The binder covers a mostly helical stretch of a bacterial toxin from the RelE/ParE family of type II toxin-antitoxin systems. This surface spans two helices and the adjoining loops, and it mixes charged and polar side chains with exposed methionine, isoleucine and proline. The binder is a 113-residue nanobody, numbered sequentially along its chain rather than by an antibody scheme.

Target sequence: MIKSFRDQETQKVFSRQRSRKLPPDIQQVAYRKLRMLSNAQTLADLRIPPANRLEKLAGDRAGQYSIRINDQWRICFEWHDGGAYKVEIVDYH

Starting nanobody: EVQLVESGGGVVQPGGSLRLSCVASRIIVSERLMAWYRQTPGNQRDWLATIYRNGFTYYADSVKGRFTVSRDNAKNTVYLQMNSLRPEDTALYYCRDGDDDYWGQGTLVTVSS

Predicted structure:
Amino acid sequence: MIKSFRDQETQKVFSRQRSRKLPPDIQQVAYRKLRMLSNAQTLADLRIPPANRLEKLAGDRAGQYSIRINDQWRICFEWHDGGAYKVEIVDYH
Amino acid sequence: EVQLVESGGGVVQPGGSLRLSCVASRIIVSERLMAWYRQTPGNQRDWLATIYRNGFTYYADSVKGRFTVSRDNAKNTVYLQMNSLRPEDTALYYCRDGDDDYWGQGTLVTVSS
């Protein structure tokens, strides 16, 4: 379950509103991945499908996890008590 | 030990339909993330579809709109309804318990004219 978003653009995509700040070509995939995140009960649920490439992040994003939208874009989040917090679509070029 | 038993495979013509079943023992399918995969000889298993504990479903692009995953909690069974089958859907189909990485033995689907 998604408990909070880090920014308005990610919240717009999850609410099926078009973001003018994010590339239009990633928003449908991002929506589908956000739905996966919202419906996951455990962090391990996100390992399927394997293309999510669930990853624990380090450095400036220590304490976060990510799943991939594509080779460049990811959804980053914190995971606590069966929920995702501070969910954010991030450019990882 | 957990057992997953797939059935419903067979030979079908292009454009045809099949429904695969996965009967589980020693787990409750409604309490697990359950998934379908398929494999052709010499290749890795390809993920096809997932059904989450709350009933949310998600599909690979290659099968979206043609395949439907569902379950019957009373029968402890997960289904894969396959419509508009194509020769490239010919494969061994596996059911998977994603929580504990248990797999079935597979059921063969052959799509040929």

All structures and binding outcomes here come from computation, not measurement. Each round mutates the parent, meaning the best design so far, and is judged against it.

Round 1 makes L33→V in CDR1, where the leucine rests against the target's D45 and I48. The variant ranks far lower and cannot be placed on the target with confidence. Valine is shorter and branches closer to the backbone, so it may not reach the surface that leucine covers.

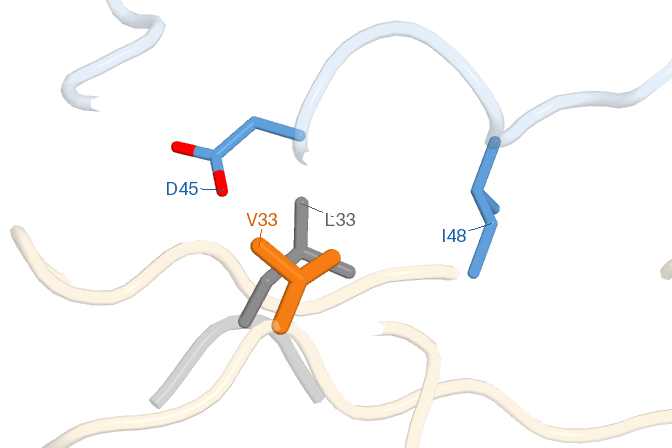
L33→V near target D45 and I48, with the old side chain in gray, the new one in orange and target residues in blue. Dashes in these pictures mark polar contacts in a single prediction; the description keeps to bonds found in a majority of the models.

Round 2 tries A35→R, also in CDR1, at an alanine that only grazes target I48. It comes out behind in the prediction, with no reliable binding mode. A long, charged side chain is plausibly hard to fit beside that hydrophobic residue.

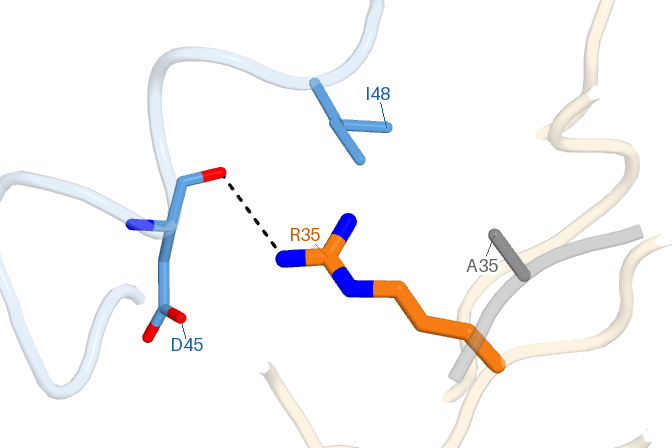
A35→R with target D45 and I48.

Round 3 moves to CDR2 with R53→H. The arginine lies along target Q41 and forms a salt bridge with target D45. The mutation is predicted to impair binding severely, and the complex becomes uncertain. Histidine is shorter and mostly neutral, so it probably cannot keep the bridge.

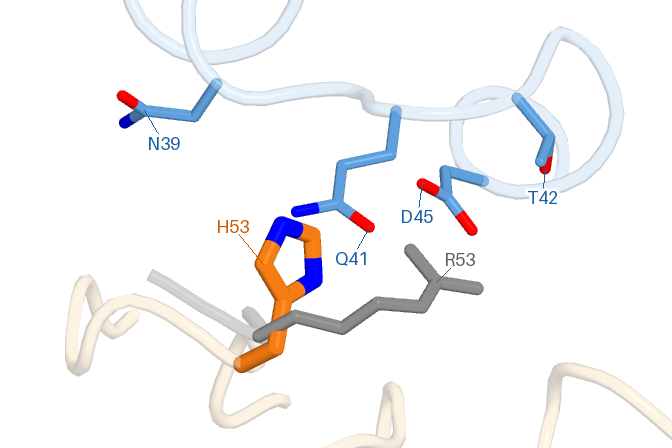
R53→H with target N39, Q41, T42 and D45.

In round 4, Y52→K replaces a CDR2 tyrosine that covers target M36, N39 and A40. The design ranks much worse and has no dependable placement. Lysine likely trades a broad, flat contact for a flexible chain and a charge with no close partner.

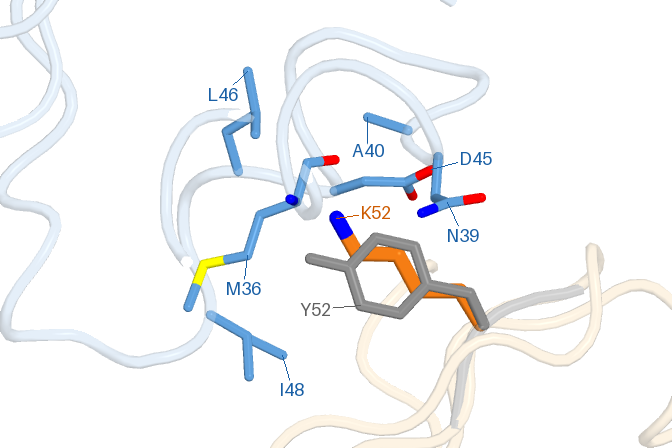
Y52→K laid onto the parent's pose, near target M36, N39, A40 and D45.

Round 5, R53→N, returns to the arginine that meets target Q41 and D45. This variant falls far behind in the prediction, again without a trustworthy complex. Asparagine can form hydrogen bonds but, like histidine, lacks the reach and firm positive charge that D45 seems to call for.

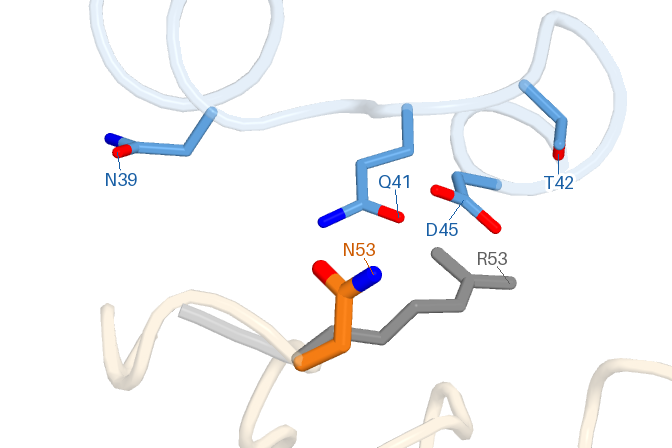
R53→N laid onto the parent's pose, near target N39, Q41, T42 and D45.

Round 6 makes Y58→F in CDR2, removing the hydroxyl from a ring that touches target R32, M36 and P49. It ranks better and becomes the parent. The phenylalanine keeps M36 and now leans on target R35 in place of R32 and P49. A wholly nonpolar ring may sit more comfortably against methionine and the carbon stem of an arginine.

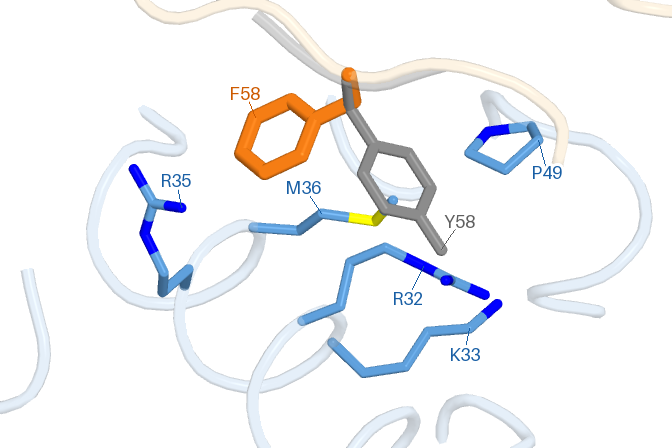
Y58→F with target R32, R35, M36 and P49.

Round 7 enlarges that ring, which contacts target R35 and M36, with F58→W. The variant is predicted to bind much more weakly. The tryptophan meets target R32, K33, M36 and P49, and the binder's framework W47 picks up target I48. The wider contact does not explain the loss, though the bulky indole may shift how the nanobody sits.

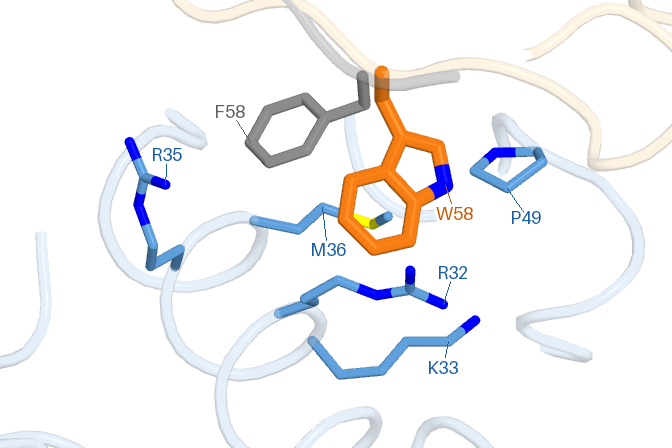
F58→W with target R32, K33, R35, M36 and P49.

Round 8 puts Y52→I at the tyrosine over target M36, N39 and A40. It ranks far lower, and the prediction settles on no clear arrangement. Hydrophobicity alone appears insufficient here, perhaps because isoleucine cannot span the ring's footprint.

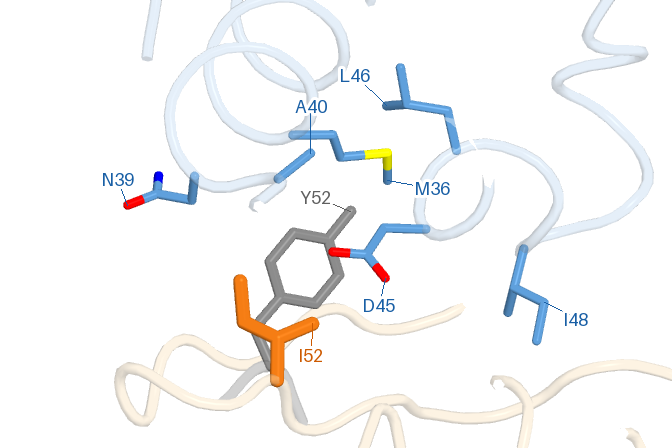
Y52→I laid onto the parent's pose, near target M36, N39, A40 and I48.

Round 9 tests F58→I, giving up the ring that lies against target R35 and M36. The two designs rank about level, and the parent keeps F58. Isoleucine holds on to M36 and touches target R32. This position seems to need a moderately sized nonpolar group, which does not have to be aromatic.

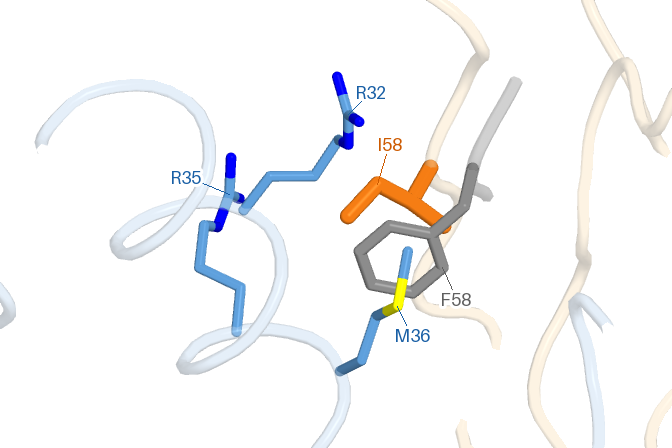
F58→I with target R32, R35 and M36.

Round 10 turns to CDR3 with R96→F, where the arginine sits against target I48. The mutation is predicted to improve binding and is carried forward alongside F58. Phenylalanine keeps the I48 contact, and the binder's D101 gains a salt bridge with target R47. The ring is probably a better match for isoleucine, and removing the neighboring positive charge may free D101 to pair with the target.

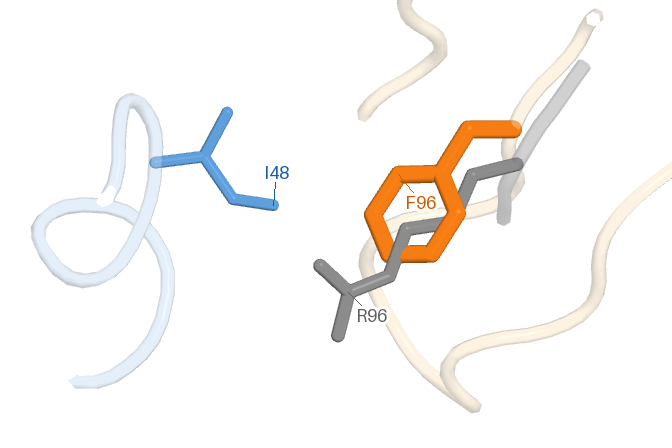
R96→F with target I48.

In round 11, D99→E lengthens a CDR3 aspartate that lies near the like charge of target D45. The ranking is essentially unchanged, so D99 stays. Glutamate remains close to D45, and the electrostatics are presumably much the same.

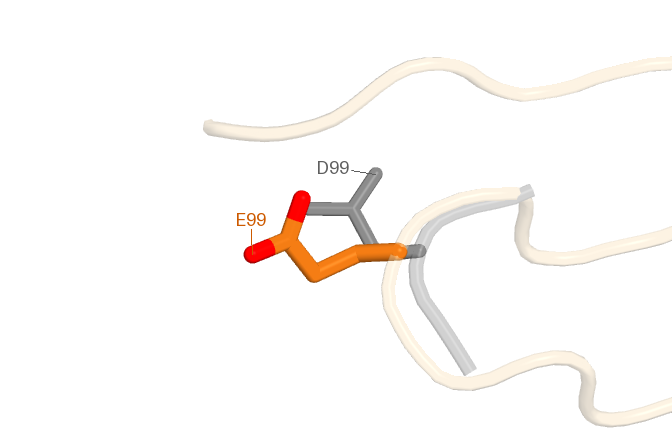
D99→E, with no target residue close enough to be drawn.

Round 12 makes L33→M at the leucine touching target D45 and I48. It comes out far behind in the prediction. Methionine reaches both residues, and the binder's Y52 adds a contact with D45, so no lost partner accounts for the drop. Taken with the valine result, this suggests that leucine's particular shape matters.

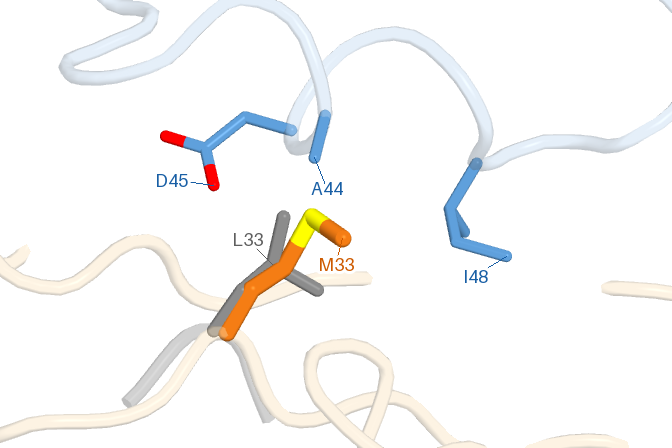
L33→M with target A44, D45 and I48.

Round 13 adds a hydroxyl with F56→Y in CDR2, where the parent's phenylalanine touches target N39. Predicted binding hardly moves, and the parent stands. The tyrosine keeps N39 and also lies against target R35, forming a hydrogen bond with it. That bond may only repay the cost of displacing water from the two polar groups.

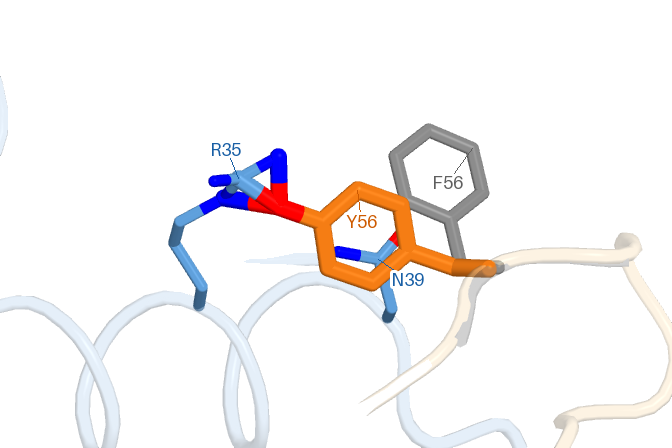
F56→Y with target R35 and N39.

Round 14 uses R53→K to change the basic side chain that meets target Q41 and D45. The variant ranks worse, though the drop is milder than those seen with histidine and asparagine. Lysine preserves both the Q41 contact and the salt bridge, while the binder's F56 gains a contact with target R35. Positive charge appears to supply much of what this position needs, and arginine's flat, hydrogen-bonding guanidinium group may supply the rest.

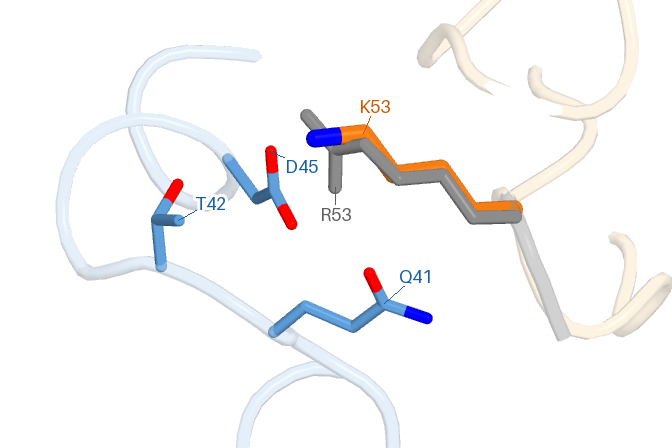
R53→K with target Q41, T42 and D45.

Round 15 introduces Y52→D in place of the ring covering target M36, N39 and A40. It is predicted to bind far more weakly, and its position on the target is unresolved. Aspartate is small and would bring a negative charge near target D45. With basic, aliphatic and acidic replacements all ranking far lower, the likeliest common cause is loss of the tyrosine's broad ring.

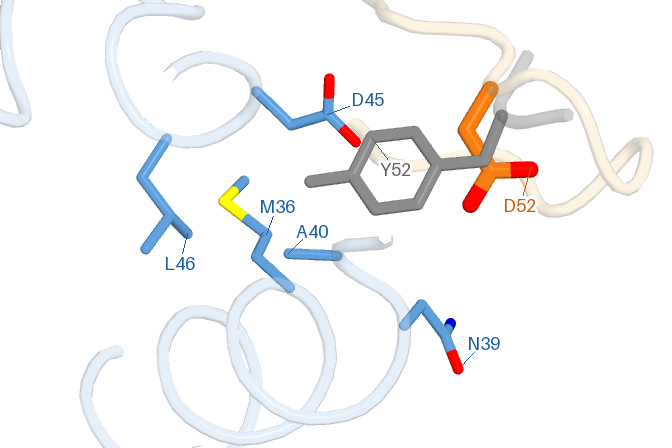
Y52→D with target M36, N39, A40, D45 and L46.

Round 16, F56→A, cuts the side chain next to target N39 down to a methyl group. The design comes out ahead in the prediction and becomes the parent. Alanine still touches N39, so the contacts do not explain the gain. Since tyrosine brought no advantage either, a ring may be unnecessary here, and a small residue may let the loop settle more easily.

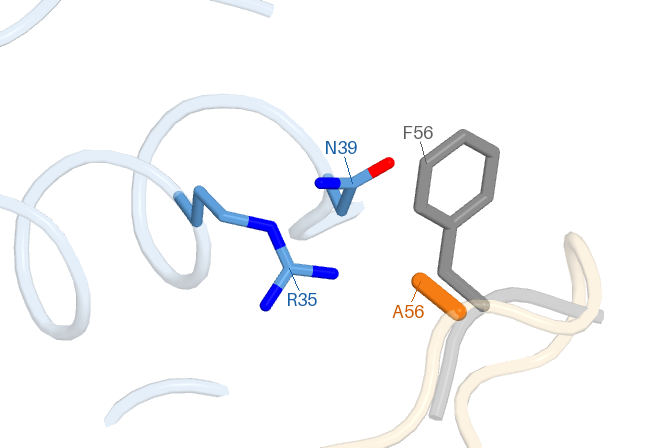
F56→A with target R35 and N39.

Round 17 makes D99→Y, removing the negative charge near target D45. It ranks much lower. The tyrosine only brushes target R47, and although the binder's N54 gains a hydrogen bond to the backbone of target N39, the binder's R53 loses its salt bridge with D45. That loss probably outweighs any relief from repulsion. An acid at position 99, whether aspartate or glutamate, may help hold R53 in place.

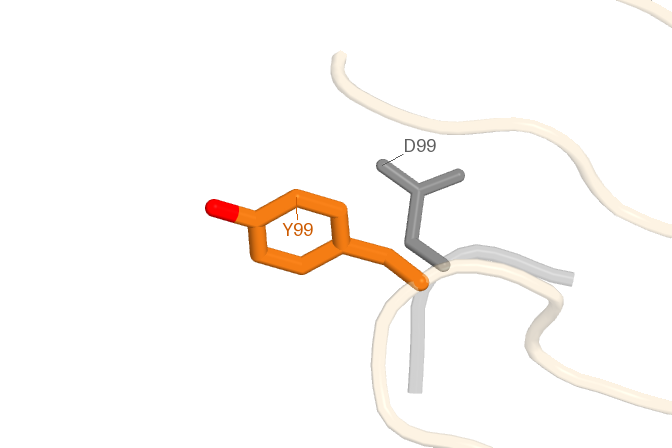
D99→Y, with no target residue near enough to be shown.

The best design overall is the one from round 16. It carries Y58→F/R96→F/F56→A, ranks far higher than the starting nanobody and has a confidently predicted interface.

Final nanobody: EVQLVESGGGVVQPGGSLRLSCVASRIIVSERLMAWYRQTPGNQRDWLATIYRNGATFYADSVKGRFTVSRDNAKNTVYLQMNSLRPEDTALYYCFDGDDDYWGQGTLVTVSS

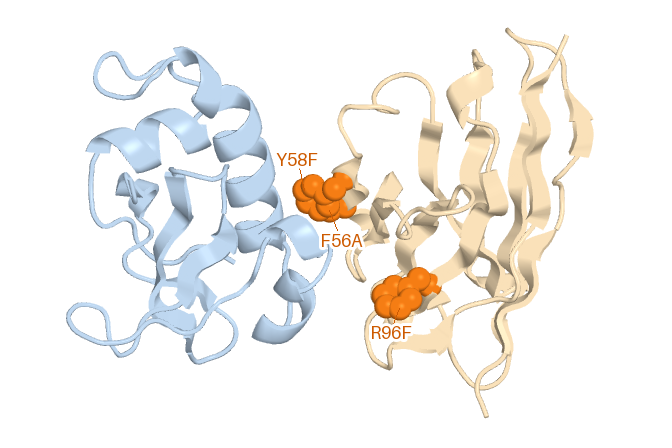
The final complex, with the target in pale blue, the binder in pale orange and the side chains that differ from the start as orange spheres.

Against this target, the predictions favor a close-fitting nonpolar center. On the binder, that means leucine at 33 against target D45 and I48, tyrosine at 52 across target M36, N39 and A40, and phenylalanine at 96 on target I48. Position 58, over target M36, does best with phenylalanine or isoleucine, and position 56 does better with alanine than with either ring tried. The binder's framework Y37 and W47 extend the modelled contact to target P50 and P49, though neither was varied.

Around that center, the predictions favor arginine at binder position 53, which bridges to target D45 and hydrogen-bonds to target Q41. They also favor keeping an acid at 99 despite the nearby like charge. Other polar links in the final model, not tested by mutation, join binder N54 to target N39, binder D61 to target R32, and both binder D101 and the G98 backbone to target R47.

The predictions argue against reshaping L33, replacing Y52 or R53, and placing arginine at binder position 35, tryptophan at 58 or tyrosine at 99. Extra contacts alone do not earn a higher rank here, and the computed interface does best when side chains match the size and chemistry of the surface beneath them while the salt bridge to target D45 stays intact.